# A minibinder against a Strongyloidea NHR domain-containing protein

The target was an NHR domain-containing protein from Strongyloidea, and the sequence used may represent just one domain of it.

Target sequence: MRNIATRSGSEYTQGYVFTERPIRNNEKIVIEVVGVQQLYKGGLAFGVTCCDPSTLRATDLPDDSSDLIEMPQYWVGIKDIALQPRVNTVLSFWITDSGEVKFEKDHGFPRTVLHVDNSLPLYMYFDLYGSTQAIKMRGKCFNFGTLLETF

The starting design, a 93-residue minibinder: QKTEEEAVEELEKVLEPVSEEANEEFDKLIKKGMDLDEIQDKVGNKYFNKAKSAAREFRENNPGFAVFFKMQIVPDDDSGEYKLKMDFIIKPQ

Co-folded model of the target and the binder:
Amino acid sequence: MRNIATRSGSEYTQGYVFTERPIRNNEKIVIEVVGVQQLYKGGLAFGVTCCDPSTLRATDLPDDSSDLIEMPQYWVGIKDIALQPRVNTVLSFWITDSGEVKFEKDHGFPRTVLHVDNSLPLYMYFDLYGSTQAIKMRGKCFNFGTLLETF
Amino acid sequence: QKTEEEAVEELEKVLEPVSEEANEEFDKLIKKGMDLDEIQDKVGNKYFNKAKSAAREFRENNPGFAVFFKMQIVPDDDSGEYKLKMDFIIKPQ
């Protein structure tokens, strides 16, 4: 039962956080950046996986989430989608019936950022890095689940 | 009857022409200087749908296997630019 995910205080620690359950088609996942460190540039990486995160350990994940691209179970989002977010930045994601992952930042226009195979249960994940320290799941019916940190 | 290795080989043969055509289109659009977001929309929609159709046909002909496929723009370490990567997982069911 967690609507806020916080990375440890180290700026060099990657923080992987996964949704608590598979995403339903067209279900809008809305997150808000609620914590940043002032001293470093940073970002928020995101992606989609067909792995059940409750089966994962930190040693199963690379130190840098960009390396997940080599694993067929992961779809890795484009990193500049959430570079240098500020507190109260709102990011929205959903997966359409056809497997398009849509993304919307604040008041921007939705765009397709990934094409995924939605024939299996899919979880969304986020990797908090650099100045990005904490994100909040908005809404009452959906929380973050597994949280893993790599050093 | 069919082994996992045989199923993988069959699916690779089905997806190879889709992958080759997609990469040719991707390379052409990259050379034209098209923005990656626009390439994702154009190439992704066309070839993702072709790959989905091939995967659906494969599943119908091979009901003992679950298939998941991925098509994504990834960094290319060799060129320092981007490439289109297509992968899949096959699992017995």
């Amino acid at each position: 039962m967690r609507n806020i995910a916080t990375r440890s205080g180290s700026e060099y620690t990657q923080g992987y956080v996964f949704t608590e359950r598979p995403i339903r088609n067209n279900e809008k996942i809305v997150i808000e950046v609620v914590g940043v460190q002032q001293l470093y540039k940073g970002g928020l990486a995101f992606g989609v996986t067909c792995c059940d995160p409750s089966t994962l350990r930190a040693t199963d994940l690379p130190d840098d989430s960009s390396d997940l691209i080599e694993m067929p179970q992961y779809w890795v989002g484009i990193k500049d989608i959430a570079l240098q977010p500020r507190v109260n930045t709102v990011l929205s994601f959903w997966i359409t019936d056809s497997g398009e992952v849509k993304f919307e930042k604040d008041h921007g226009f939705p765009r397709t950022v990934l094409h995924v195979d939605n024939s299996l249960p899919l979880y969304m994940y986020f990797d908090l890095y650099g100045s990005t320290q904490a994100i909040k799941m908005r809404g009452k019916c959906f929380n973050f689940g597994t949280l893993l940190e790599t050093f | 009857q069919k082994t996992e290795e045989e199923a993988v080989e069959e699916l690779e043969k089905v997806l190879e022409p889709v992958s080759e055509e997609a990469n040719e289109e991707f390379d052409k659009l990259i050379k034209k200087g098209m923005d990656l977001d626009e390439i994702q929309d154009k190439v992704g929609n066309k070839y993702f749908n072709k790959a989905k159709s091939a995967a659906r046909e494969f599943r119908e002909n091979n009901p003992g296997f679950a298939v998941f496929f991925k098509m994504q723009i990834v960094p290319d370490d060799d060129s320092g630019e981007y490439k289109l990567k297509m992968d899949f997982i096959i699992k017995p069911q």

The site consisted mainly of the target's strand residues Y74–V76, G99–E100 and R111–V116, with helical I69 and nearby loop residues such as P72, K79 and D117. The binder faced it with helix 2 and strands 1 and 2. All structures and binding effects described here were computed, and none was measured. Each trial was compared with the baseline, the best design up to that point.

## Helix 2 and the binder's strands

Trial 1 introduced D37I+I89N, and with these present, the binder's hold on the target was predicted to stay about the same. On helix 2, D37 had formed a salt bridge with the target's R111, whereas isoleucine packed against R111 and I81. On strand 2, I89 had rested on the target's P72 and Q73, while asparagine only grazed P72. A gain and a loss may have cancelled, but the mutations were not tested separately. The baseline stayed.

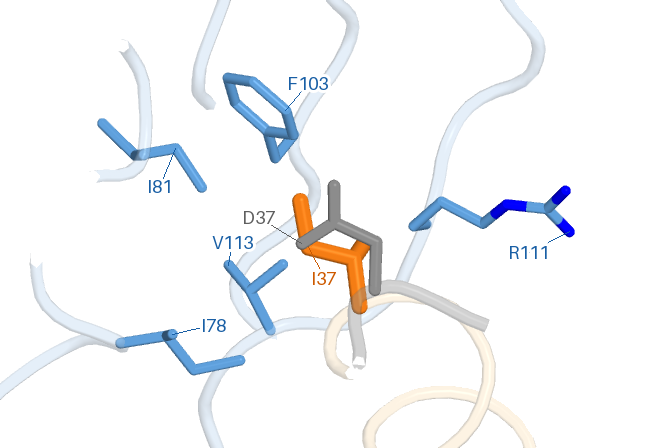
D37I near the target's I81, R111 and V113, with the old binder laid onto the new pose, the old side chain gray, the new one orange and target residues blue. Each close-up shows one of several predicted models, with close polar atoms joined by dashes; the description keeps to bonds found in a majority of the models.

In trial 2, the K52R substitution was roughly neutral for predicted affinity. Both side chains reached from helix 2 to hydrogen-bond with the backbone of the target's S98, and arginine also packed against that residue. The extra contact brought no clear benefit, so lysine remained.

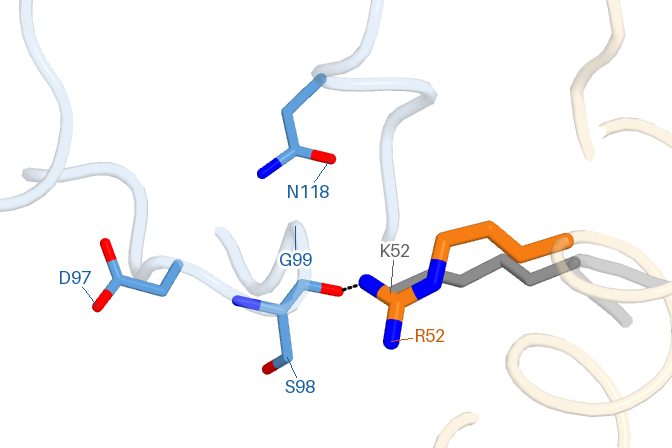
K52R beside the target's D97, S98, G99 and N118.

For F69A, in trial 3, the call was that predicted binding went up. This strand 1 residue kept its main-chain hydrogen bond to the target's D117, while the ring's packing against D117 disappeared. An aromatic ring is an indifferent partner for a carboxylate, and removing it may have let the interface resettle.

The binder's Q40 gained a backbone hydrogen bond to the target's H115, and its M71 packed on that histidine, although its D41 approached the target's like-charged E100. The binder also lost the N45 hydrogen bond to target H115, the R59 salt bridge to target D117 and the K70 bond to the target's I69 backbone. F69A entered the baseline.

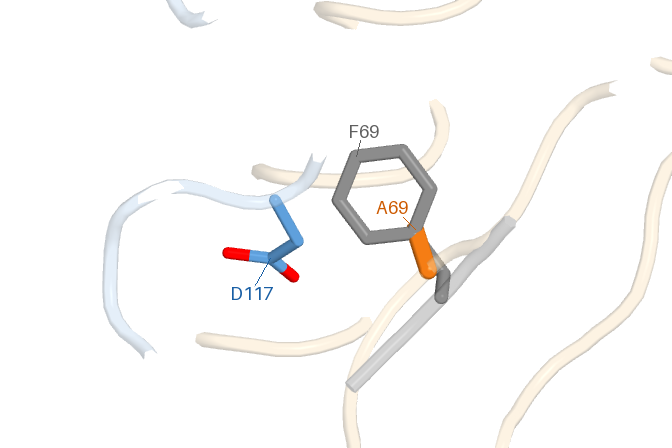
F69A next to the target's D117.

The I89V+I90V variant of trial 4 was predicted to bind more strongly than the baseline. On strand 2, V89 packed on the target's P72 as isoleucine had, and position 90 had no lasting target contact before or after. Valine is a smaller β-branched residue well suited to strands, but the contacts did not explain the gain. Both mutations were carried forward.

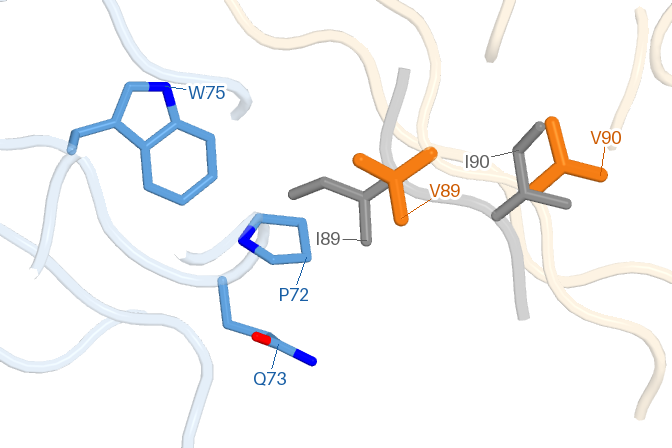
I89V+I90V with the target's P72, Q73 and W75.

## Strand 1

Trial 5, V67A, left predicted affinity diminished relative to the baseline. Neither residue touched the target consistently, so the effect was presumably indirect, perhaps through weaker support for strand 1. The binder's D37 lost its salt bridge and packing with the target's K79, and its D41 came off the target's T112. New contacts from the binder's Q40, F68 and K70 apparently did not compensate, and valine stayed.

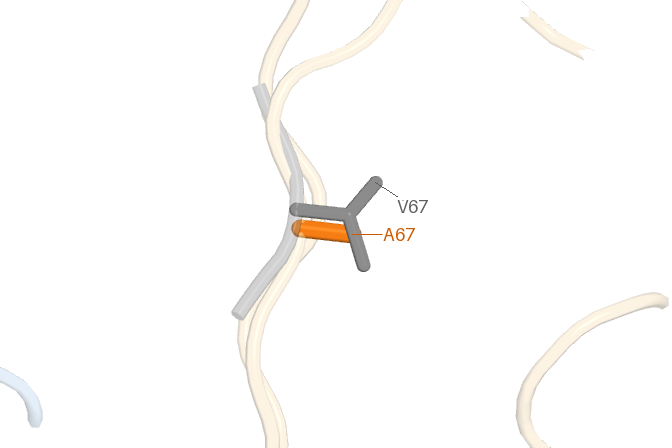
V67A, with no target residue close enough to be drawn.

Following Q72N in trial 6, the binder was predicted to bind far more weakly. Glutamine had packed against the target's I69 and V76 and hydrogen-bonded to the V76 backbone. Asparagine, one methylene shorter, kept that bond and the I69 contact but lost the V76 packing, and the binder's F68 left the target's C50. Reach seemed to matter as well as the amide, and glutamine was retained.

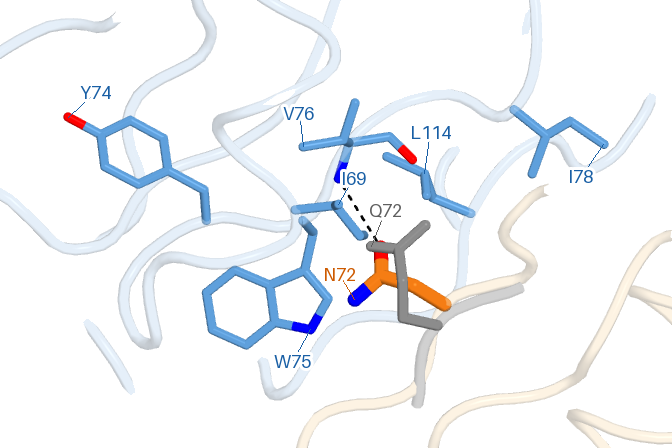
Q72N among the target's I69, W75, V76 and I78.

## Along helix 2

With Q40E+R59M in trial 7, the modelled hold on the target loosened greatly. Q40 had hydrogen-bonded to the target's V113 backbone and packed on L114. Glutamate packed along V113–H115 and bonded to both the backbone and side chain of H115. R59 had only brushed the target's D117 and S119, and methionine made no stable contact.

The binder's N45 regained its bond to target H115, but its D37 lost target K79 and its K52 stopped packing on target D117. The extra contacts around position 40 thus accompanied a poorer design, though neither mutation could be blamed alone. Both were dropped.

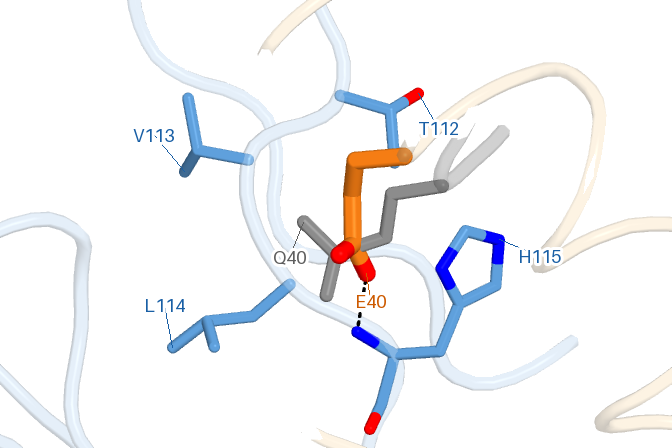
Q40E alongside the target's T112, V113, L114 and H115.

In trial 8, the R59H substitution sharply reduced predicted affinity and was discarded. No reliable bound arrangement emerged, so there were no new contacts to interpret. Arginine's light touch on the target's D117 and S119 hardly explained so large a loss, although its long, positive side chain may suit the surroundings of that aspartate.

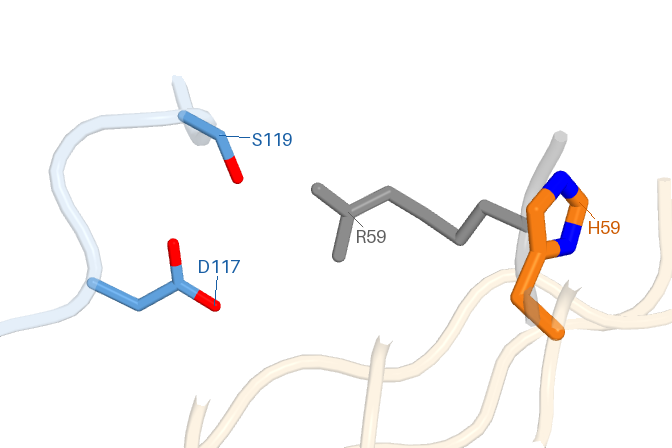
R59H with the target's D117 and S119.

The call for trial 9, I39A+R59K, was that predicted binding went down. Position 39 had no persistent target contact in either form, and lysine lost arginine's marginal contacts with the target's D117 and S119. The binder's D37 also parted from target K79, and its F48 from target V116. Positive charge alone may not replace arginine's reach and guanidinium group, but I39A could have contributed too. Neither was kept.

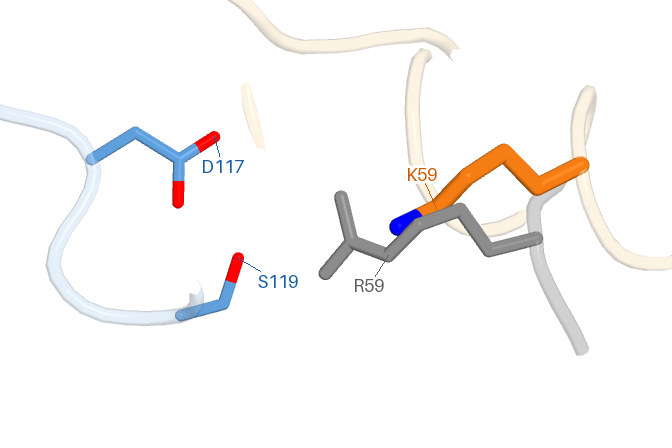
R59K with the target's D117 and S119.

In trial 10, the D37E+K46N variant was computed to bind more strongly than the baseline. D37 had packed against and formed salt bridges with the target's K79 and R111. The longer glutamate kept the packing and the R111 bridge, gave up the K79 bridge and reached the target's V113. Position 46 made no regular target contact as either residue.

The binder's Q40 now packed on target I78, and its D41 exchanged a hydrogen bond to target T112 for bonds to H115. Its Q72 and I73 lost packing on the target's V76 and I78, respectively. Glutamate plausibly suited this mixed basic and nonpolar patch, but the credit belonged to the pair, which joined the baseline.

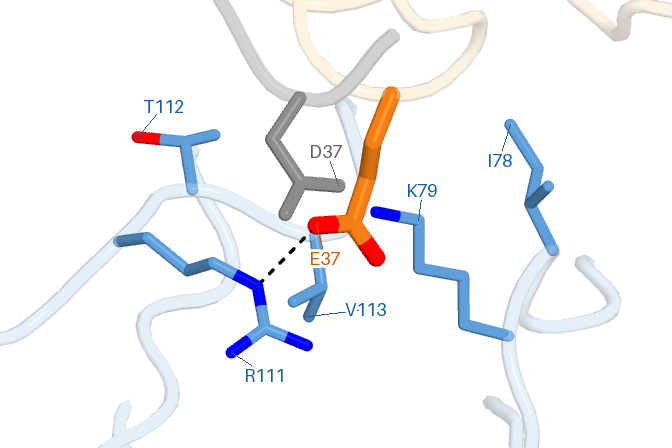
D37E near the target's K79, R111 and V113.

## Strand 1, a loop and helix 2

Trial 11 repeated Q72N on the new baseline, and predicted affinity was again greatly diminished. Both residues packed on the target's I69. The binder's K70 gained a bond to the target's I69 backbone, while its R59 lost one to target S119. Since glutamine no longer packed on V76 here, that contact could not explain both failures. The preference for the longer amide remained largely unexplained, and Q72 stayed.

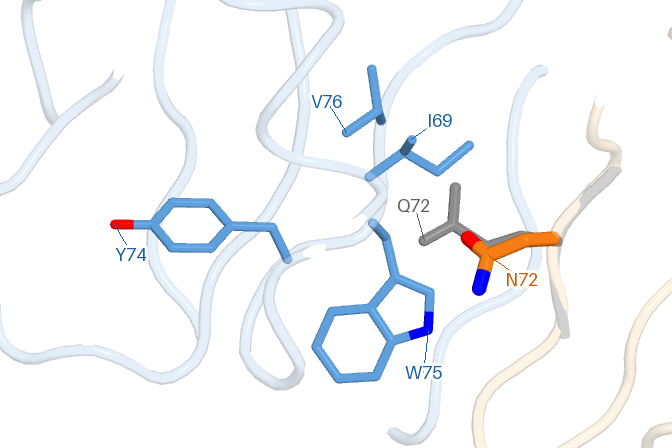
Q72N beside the target's I69, Y74, W75 and V76.

Following K70E in trial 12, expected binding was far weaker, and the complex could not be modelled with confidence. Lysine had extended from strand 1, packing on the target's W75 and hydrogen-bonding to the backbones of M71 and Y74. Glutamate cannot donate such bonds, and its negative charge would probably be unwelcome among backbone carbonyls. K70 was retained.

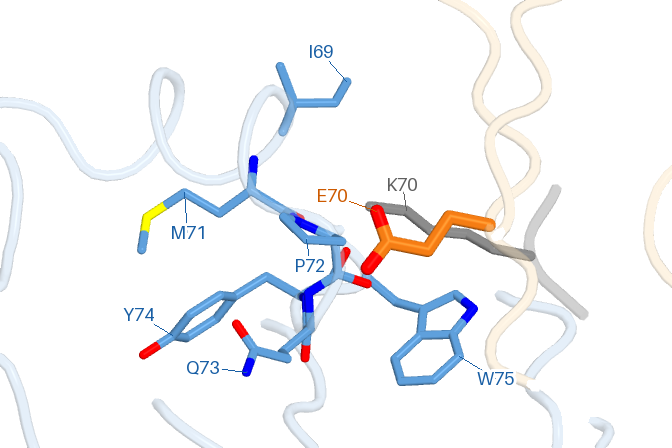
K70E laid onto the earlier design's pose, near the target's M71, Y74 and W75.

With D78E in trial 13, the predicted hold on the target was essentially unchanged. This binder loop position kept its charge and made no sustained target contact with either side chain, which probably explained the tolerance. The baseline stood.

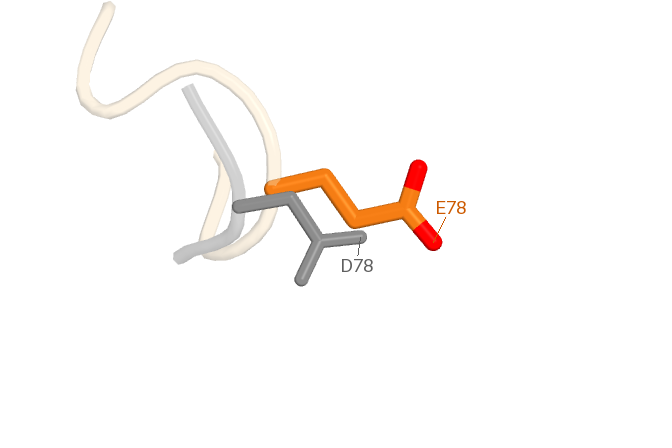
D78E, with no target residue near enough to be shown.

In trial 14, the F68M substitution reduced predicted affinity. Methionine reached from strand 1 to the same target residues as phenylalanine: C50, W75, D117 and L120. A rigid ring may fill this largely hydrophobic pocket better than a flexible chain. Among shifts elsewhere, the binder's E37 lost target V113, and its Q40 moved from target L114 to H115. Phenylalanine stayed.

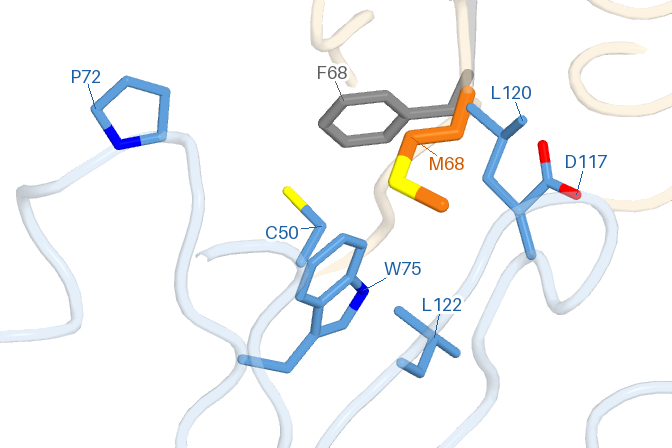
F68M among the target's C50, W75, D117 and L120.

Trial 15 revisited K52R, and this time the call was that predicted binding fell steeply, with no trustworthy pose. Lysine now hydrogen-bonded to the backbones of the target's S98 and V116 and packed on D117. Arginine had been tolerated in the starting design, so this more closely engaged setting may have left less room for its bulkier tip. The mutation was not adopted.

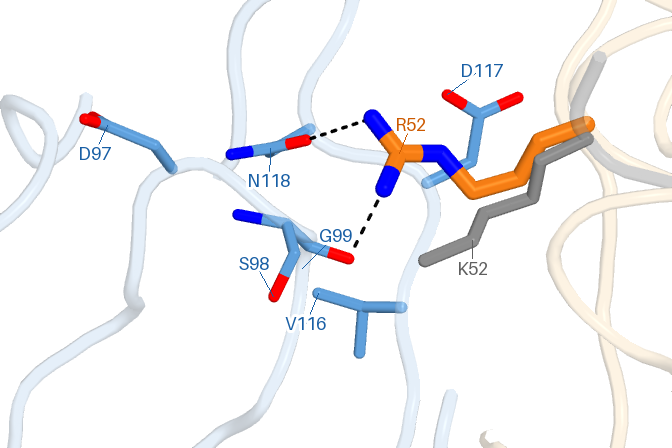
K52R near the target's S98, V116 and D117.

## The whole interface

The best design came from trial 10 and carried D37E+K46N+F69A+I89V+I90V. It was predicted to bind far better than the start, through a confidently modelled interface.

Final sequence: QKTEEEAVEELEKVLEPVSEEANEEFDKLIKKGMDLEEIQDKVGNNYFNKAKSAAREFRENNPGFAVFAKMQIVPDDDSGEYKLKMDFVVKPQ

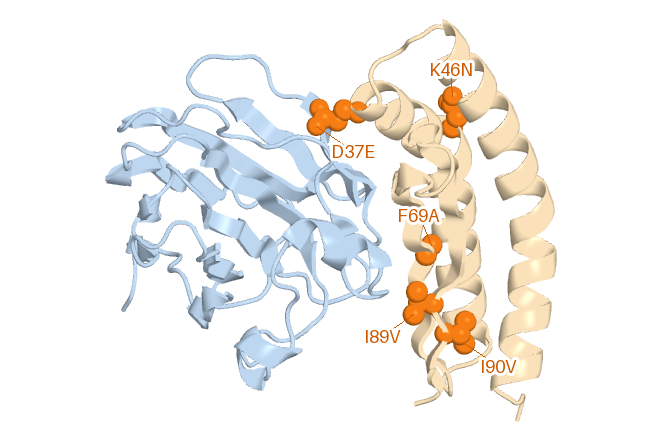
The final complex, with the target pale blue, the binder pale orange and side chains that differ from the start shown as orange spheres.

On the binder's strand 1, the predictions favored an aromatic F68 in the target's C50/W75/L120 pocket, a small A69 bonding through its backbone to D117, K70 donating hydrogen bonds to the backbone beside W75, and a full-length glutamine at 72 against I69. Next door, the favored designs had V89 against the target's P72.

On helix 2, they favored K52 at the target's S98 and V116 backbones and R59 near S119. The best design also set an acidic E37 against target R111, with its Q40, D41 and F48 covering the target's T112–V116 stretch, although these were not tested individually.

The predictions argued against reversing the charge at binder position 70, shortening Q72, exchanging the F68 ring for methionine, replacing R59 or trimming V67, despite its lack of direct contact. They also cautioned against assuming that a conservative swap such as K52R would remain harmless once the surrounding interface had changed.